Mutating an antibody Fv against a DUF3253 domain-containing protein

The target, from Methylovirgula sp. 4M-Z18, had this sequence: MDDILIAMCADVGAEKTIDPIAAAKAAGEARGGDELAWRSLLTEVRQTAVGLARQGKLVIYRKGKPADPDDFRGVYRIGLPRSE

The starting heavy and light variable domains were: VH: QVQLTESGPGLVAPSQSLSITCTVSGFSLTSSMIHWVRQPPGKGLEWLVVIYQNGEKSYNSALKSRLSISKDNSKSQVFLKMNSLQTDDTAMYYCARDTNMDYWGQGTTLTVSS VL: DIELTQSPATLSVTPGDSVSLSCRASQSVFKVLHWYQQKSHESPRLLIKYATTLVSGIPSRFSGSGSGTDFTLSINSVETEDFGMYFCQQDLSSTVTFGGGTKLEIK

Modelled complex:
């Protein structure tokens, strides 16, 4: 799961973000699941994204802004850290 | 301005331990990770270890049993320890910032010799 | 661990030549590959991040291409300050690895 999230974020670049559903679908496909396998992976995607964000490898975004990986709710996206 | 500076003992006898410090400025250790990388004379780069911004760690698997890393966020310092030094541990030791290693220190030379 | 194999080991060129340096990964690292320059007696300097993104302040004669297992660093019209060592590095895995390096030297 870690590798899939990192690779997808690197592919879209630092100016863009990925949808957790897209990440779950990619993981489901890589594990040989059917078209609906991604639904069971959404919790793992979130947990993986939170772990990587705590490490500083990725960032959780809400409404285009970085969110606290330990305190966020609702719709989120995942991306690379941006230089600032 | 971002700066990293390594400091260490320079010369150490075989079987002793290395202790080197990376002192950082211009950024916080709570928002960046730090790698240690070494380079033997005339050779390539060898990654040793990372300490993540949250304090989690990942090690070069071949060296893991001899390495320890810690940090003090309030002092802006990262500490590397390596045990059971041998002559082939002679190298330049660097600290570098973040996953893509955008800033490096100048390095500190370690010579392991009797 | 993911092995990175750089070729050639040494490249001898005249200033003004254009060159390509190869980095090959033992398994796909997607675009999670970075390129460094190291001049004699200096620390490494990041040139290219995520296979293709030129770092701010690096001359535009440097470019990166590739994804998966095959990556290329290109230098268009080599200048005298470009001679030195070049390393690729992957950080897809939690265990970071470097390539063995390519020495770019004056002919």
């Amino acid at each position: 799961m870690d590798d899939i999230l990192i690779a997808m974020c690197a592919d879209v670049g630092a100016e863009k973000t990925i949808d957790p559903i897209a990440a779950a679908k990619a993981a489901g496909e890589a594990r040989g699941g059917d078209e609906l396998a991604w639904r069971s992976l959404l919790t793992e995607v979130r947990q993986t994204a939170v772990g990587l964000a705590r490490q500083g490898k990725l960032v959780i975004y809400r409404k285009g802004k970085p969110a606290d990986p330990d305190d966020f709710r609702g719709v989120y996206r995942i991306g690379l850290p941006r230089s600032e | 301005q971002v700066q990293l500076t390594e400091s260490g003992p320079g010369l150490v006898a075989p079987s002793q331990s290395l202790s080197i410090t990376c002192t950082v400025s211009g950024f916080s250790l709570t928002s960046s990770m730090i790698h240690w990388v070494r380079q033997p004379p005339g050779k390539g780069l060898e990654w040793l270890v990372v300490i993540y911004q949250n304090g989690e760690k990942s090690y070069n698997s071949a060296l893991k049993s001899r390495l320890s890393i810690s940090k003090d966020n309030s002092k802006s310092q990262v500490f590397l320890k390596m045990n059971s030094l041998q002559t082939d541990d002679t190298a330049m030791y660097y600290c570098a910032r973040d996953t893509n290693m955008d800033y490096w220190g100048q390095g500190t030379t370690l010579t392991v010799s009797s | 661990d993911i092995e990175l194999t750089q070729s050639p080991a040494t490249l001898s060129v005249t200033p003004g030549d254009s060159v390509s340096l190869s980095c090959r990964a033992s398994q796909s690292v997607f675009k999670v590959l970075h390129w460094y320059q190291q001049k004699s007696h200096e620390s490494p300097r990041l040139l290219i991040k995520y296979a293709t993104t030129l770092v701010s302040g690096i001359p535009s004669r440097f470019s990166g291409s590739g994804s998966g297992t095959d990556f290329t660093l290109s230098i268009n019209s080599v200048e005298t300050e470009d001679f030195g060592m070049y390393f690729c590095q992957q950080d897809l895995s939690s265990t970071v690895t470097f390539g063995g390096g390519t020495k770019l030297e004056i002919k």

The site had two parts. With each chain numbered sequentially, the light chain covered the target's first helix: light L92 lay against D3 and I6, light V32 against I6, light F30 against A7, and light Y50 against A10 and the loop residue L80. The heavy chain held the end of another helix and the turn after it, target A53 to K57. There, heavy Y52, Q53, N54 and E56 of CDR-H2 gathered around R54 and Q55, while heavy M33 and T99 rested on the turn. All the structures and outcomes described here are computed predictions, and none has been checked by experiment.

The first variant combined heavy Y52H, light V32G and light L92M, and it ranked far lower than the starting design. Heavy Y52 had packed against target Q55 and K57, while light V32 and L92 shared I6. Histidine offers a smaller ring, glycine no side chain, and methionine a flexible chain in place of a branched one, so both halves of the interface may have loosened. The variant had no reliable predicted pose, and the blame could not be divided among the mutations.

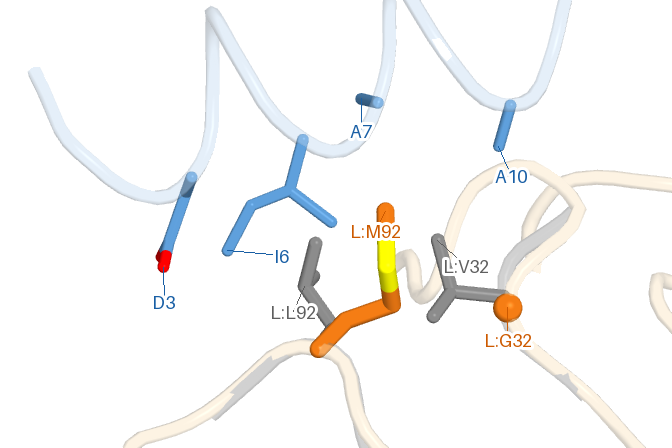
Light L92M and V32G, laid onto the earlier pose near target D3, I6, A7 and A10, with old side chains in gray, new ones in orange and target residues in blue. Each close-up shows one of several predicted models, with close polar atoms joined by dashes; the text goes by what most predictions agree on, which may be fewer bonds.

Light L92Y on its own also ranked far lower. The leucine in CDR-L3 had fitted against target D3 and I6, and with tyrosine the complex could no longer be modelled with confidence. Both residues can bury nonpolar surface, but a long, rigid ring may have been the wrong shape for this face of the helix.

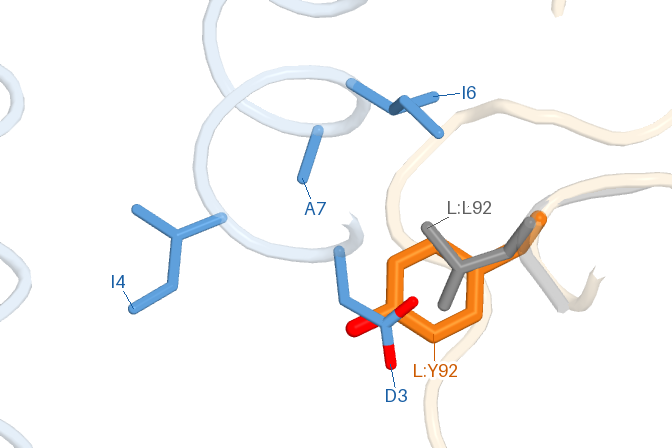
Light L92Y, superimposed on the earlier pose beside target D3, I4, I6 and A7.

With light S94E, the ranking again fell a long way. The serine had only grazed target K57, and a glutamate near a lysine might be expected to form a salt bridge, yet no dependable pose emerged. So slight an original contact did not explain the drop. One possibility is that a larger, charged group was hard to accommodate beside the already acidic light D91.

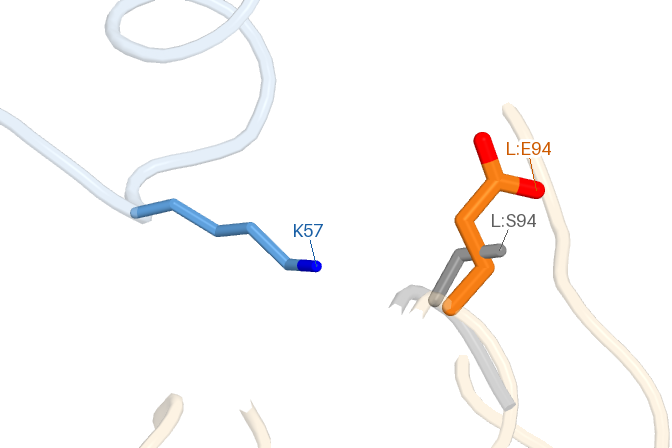
Light S94E and target K57.

Heavy Y52G, light K31L and light L92I together ranked far below the starting design. Glycine removed the ring that had lain on target Q55 and K57. Leucine took away a positive charge at the fringe of target A10 and D11, and isoleucine moved the branch point of the side chain facing D3 and I6. Any of these could have mattered, and the pose was too uncertain to tell them apart.

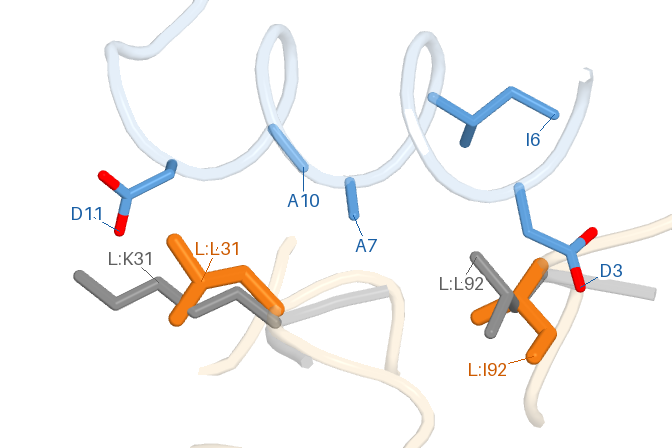
Light L92I and K31L, overlaid on the earlier pose with target D3, I6, A7, A10 and D11.

The next variant carried only light V32L and ranked much lower. Valine in CDR-L1 had packed on target I6, whereas the leucine variant found no convincing placement. Since the side chain stayed hydrophobic and grew by just one carbon, I would infer that size and branching mattered at this contact.

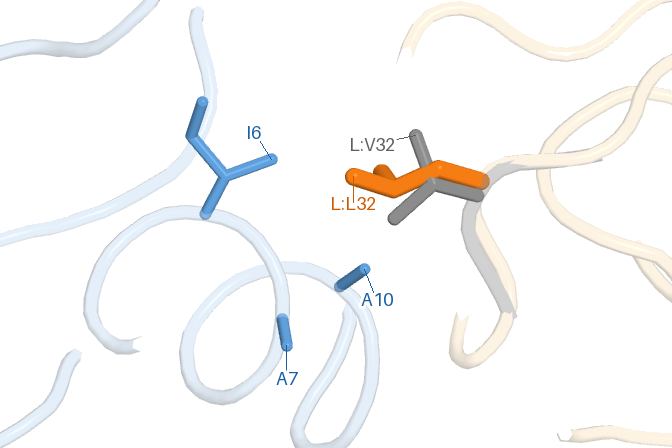
Light V32L, placed on the earlier pose next to target I6, A7 and A10.

Light L92R likewise ranked far lower. Arginine could in principle have paired with target D3, but it also put a long, charged side chain where leucine had covered I6, and the predicted pose became unreliable. Taken with the tyrosine result, this suggested that the position needed compact nonpolar packing more than a partner for the aspartate.

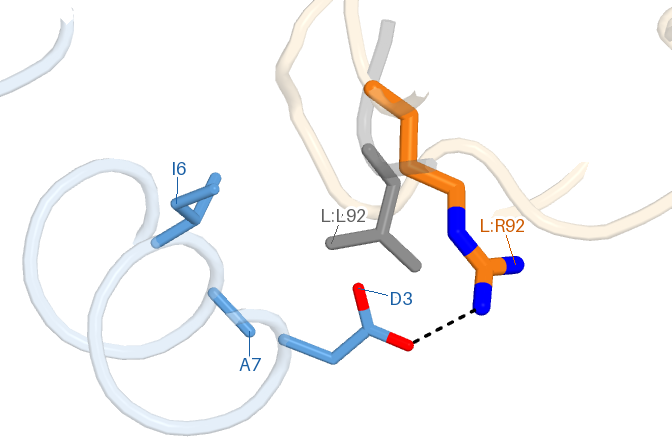
Light L92R with target D3, I6 and A7.

A variant with heavy Y52W, light D91E and light S94N came out far lower as well. All three positions bordered target K57, the tyrosine packing against it and the light residues just brushing it. Each replacement was larger, so crowding around the lysine was plausible, but there was no trustworthy pose in which to check. The starting design remained the current lead.

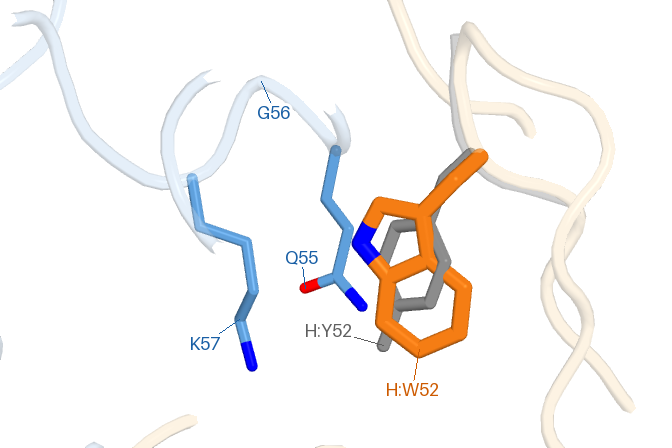
Heavy Y52W, set onto the earlier pose alongside target Q55, G56 and K57.

Heavy E56D ranked higher and became the current lead. The glutamate had hydrogen-bonded to target Q55, and the aspartate kept that bond while also packing against the glutamine. Either carboxylate can accept a hydrogen bond from an amide, and the shorter one may have sat more snugly in this particular background. Elsewhere, heavy T99 lost its packing on K57, so the contacts gave only a partial account of the gain.

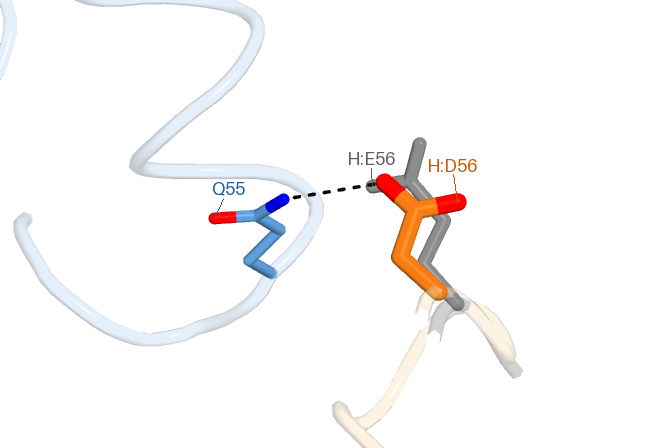
Heavy E56D and target Q55.

Adding heavy Q53R raised the ranking again, and this variant took over as the current lead. The glutamine had hydrogen-bonded to the backbone of target A53, made a backbone-to-backbone bond with Q55, and packed on Q55 and G56. Arginine gave up the A53 bond, kept the rest, and extended its packing to R54. Its long aliphatic stem may have covered the end of the helix better, enough to offset bringing a positive charge near another arginine.

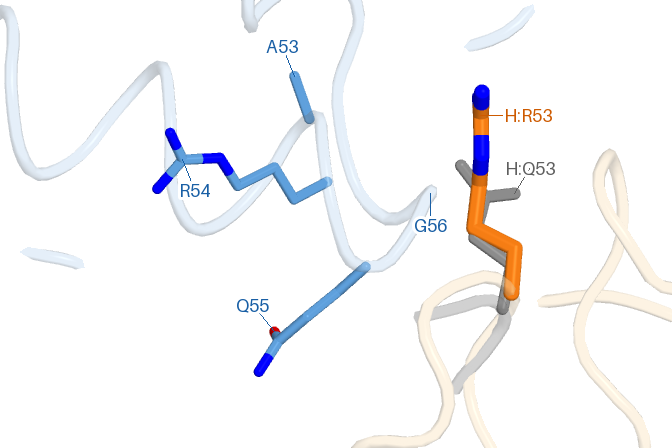
Heavy Q53R among target A53, R54, Q55 and G56.

Heavy T99V ranked about level with the current lead and was not kept. The threonine in CDR-H3, which was back against target K57 in the lead, gave way to a valine that only skimmed G56 and K57. The two side chains are nearly the same shape, and the result suggested that neither the hydroxyl nor that packing contributed much.

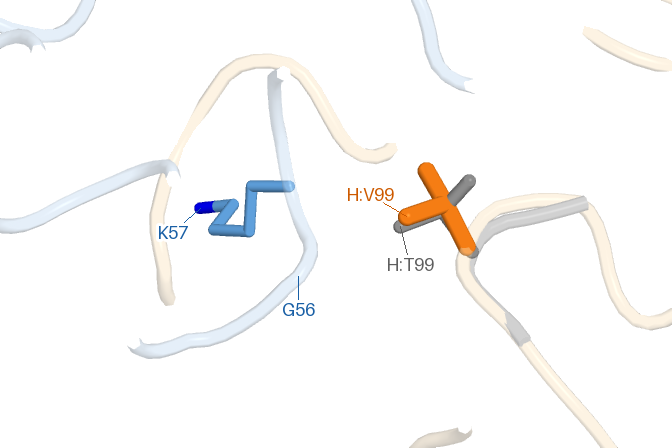
Heavy T99V near target G56 and K57.

Combining heavy D56E, T99V and D102T left the ranking essentially unchanged, so the current lead stood. Glutamate at heavy 56 still hydrogen-bonded to target Q55 but no longer packed on it, and heavy N54 also lost its packing there. V99 left K57 for a faint contact with P81. D102 had scarcely reached S83, and its replacement made no consistent contact. These losses were either minor or offset by something the contacts did not show.

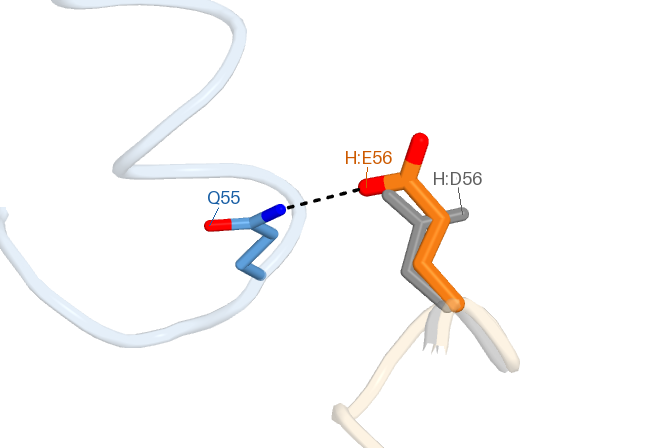
Heavy D56E beside target Q55.

Light Y50R ranked about the same as the current lead and was set aside. Arginine packed on target A10 and L80, just as tyrosine had. Its stem could presumably stand in for the ring against these nonpolar residues, while its charge brought no evident benefit.

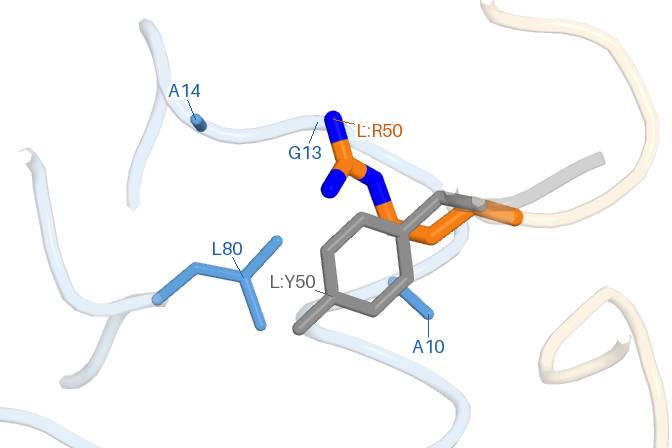
Light Y50R with target A10, G13, A14 and L80.

Heavy Y52F ranked lower. Phenylalanine still packed on target Q55 and K57, but heavy R53 lost its backbone hydrogen bond to Q55, and heavy N54 lost its packing on the same residue. The tyrosine hydroxyl had no apparent hydrogen bond to the target, so it may have helped indirectly, by seating CDR-H2 or by suiting these polar surroundings. Tyrosine was retained.

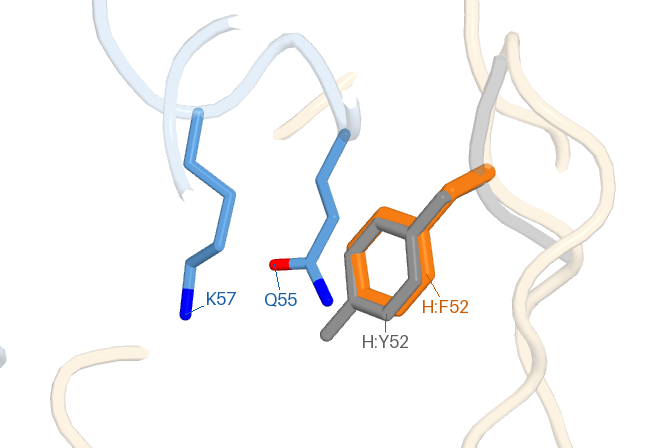
Heavy Y52F against target Q55 and K57.

The variant bearing heavy D98G, T99V and D102T ranked higher and became the current lead. D98 had made no stable contact with the target, whereas G98 lightly touched E84. Position 99 exchanged its packing on K57 for a hydrogen bond from its backbone to E84, and T102 lost the marginal contact with S83. The gain came even though the backbone bond between heavy R53 and Q55 disappeared. Glycine's flexibility and the removal of two negative charges may have let CDR-H3 approach the target's acidic end. D98G was the new ingredient, since the other two had appeared in a neutral variant, but it was never tried alone and the credit belonged to the set.

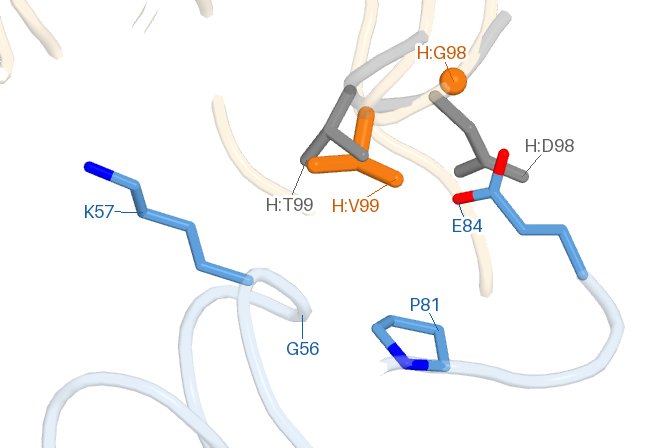
Heavy T99V and D98G with target G56, K57, P81 and E84.

On this background, heavy D56E made no appreciable difference to the ranking, and aspartate stayed. Glutamate again kept the hydrogen bond to target Q55 and lost the packing. The earlier advantage of aspartate therefore seemed to depend on context, with the hydrogen bond common to both residues.

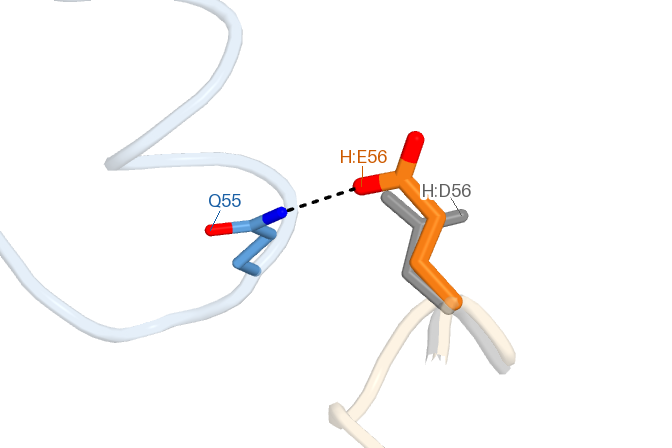
Heavy D56E next to target Q55.

The best design overall carried heavy Q53R, E56D, D98G, T99V and D102T with an unchanged light chain. It ranked far higher than the starting design and had a confidently predicted interface. Its sequences were: VH: QVQLTESGPGLVAPSQSLSITCTVSGFSLTSSMIHWVRQPPGKGLEWLVVIYRNGDKSYNSALKSRLSISKDNSKSQVFLKMNSLQTDDTAMYYCARGVNMTYWGQGTTLTVSS VL: DIELTQSPATLSVTPGDSVSLSCRASQSVFKVLHWYQQKSHESPRLLIKYATTLVSGIPSRFSGSGSGTDFTLSINSVETEDFGMYFCQQDLSSTVTFGGGTKLEIK

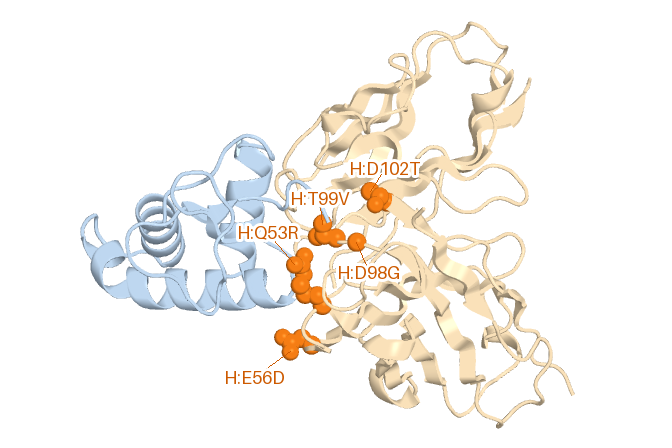
The whole final complex, with the target in pale blue, the binder in pale orange and the side chains that differ from the start as orange spheres.

For this target, the predictions favored compact hydrophobic side chains on the first helix, with light V32 on I6 and light L92 across D3, I6 and A7. Light F30 covered A7 but was never varied, and light 50 accepted either tyrosine or arginine over A10 and L80. At the other patch they favored tyrosine at heavy 52 against Q55 and K57, arginine at heavy 53 over Q55 and G56, and a carboxylate at heavy 56 to hydrogen-bond with Q55, with the unvaried heavy M33 and N54 packing alongside. They also favored a less acidic CDR-H3 containing G98, V99 and T102, in which V99 hydrogen-bonded through its backbone to target E84 while heavy R97 packed on E84 and bonded to its backbone.

The changes to avoid, by the same predictions, were leucine at light 32, tyrosine or arginine at light 92, glutamate at light 94, and loss of the hydroxyl at heavy 52. An opposite charge near target D3 or K57 was not enough to make a mutation favorable, and modelled binding appeared to depend more on keeping the close fit around I6 and Q55.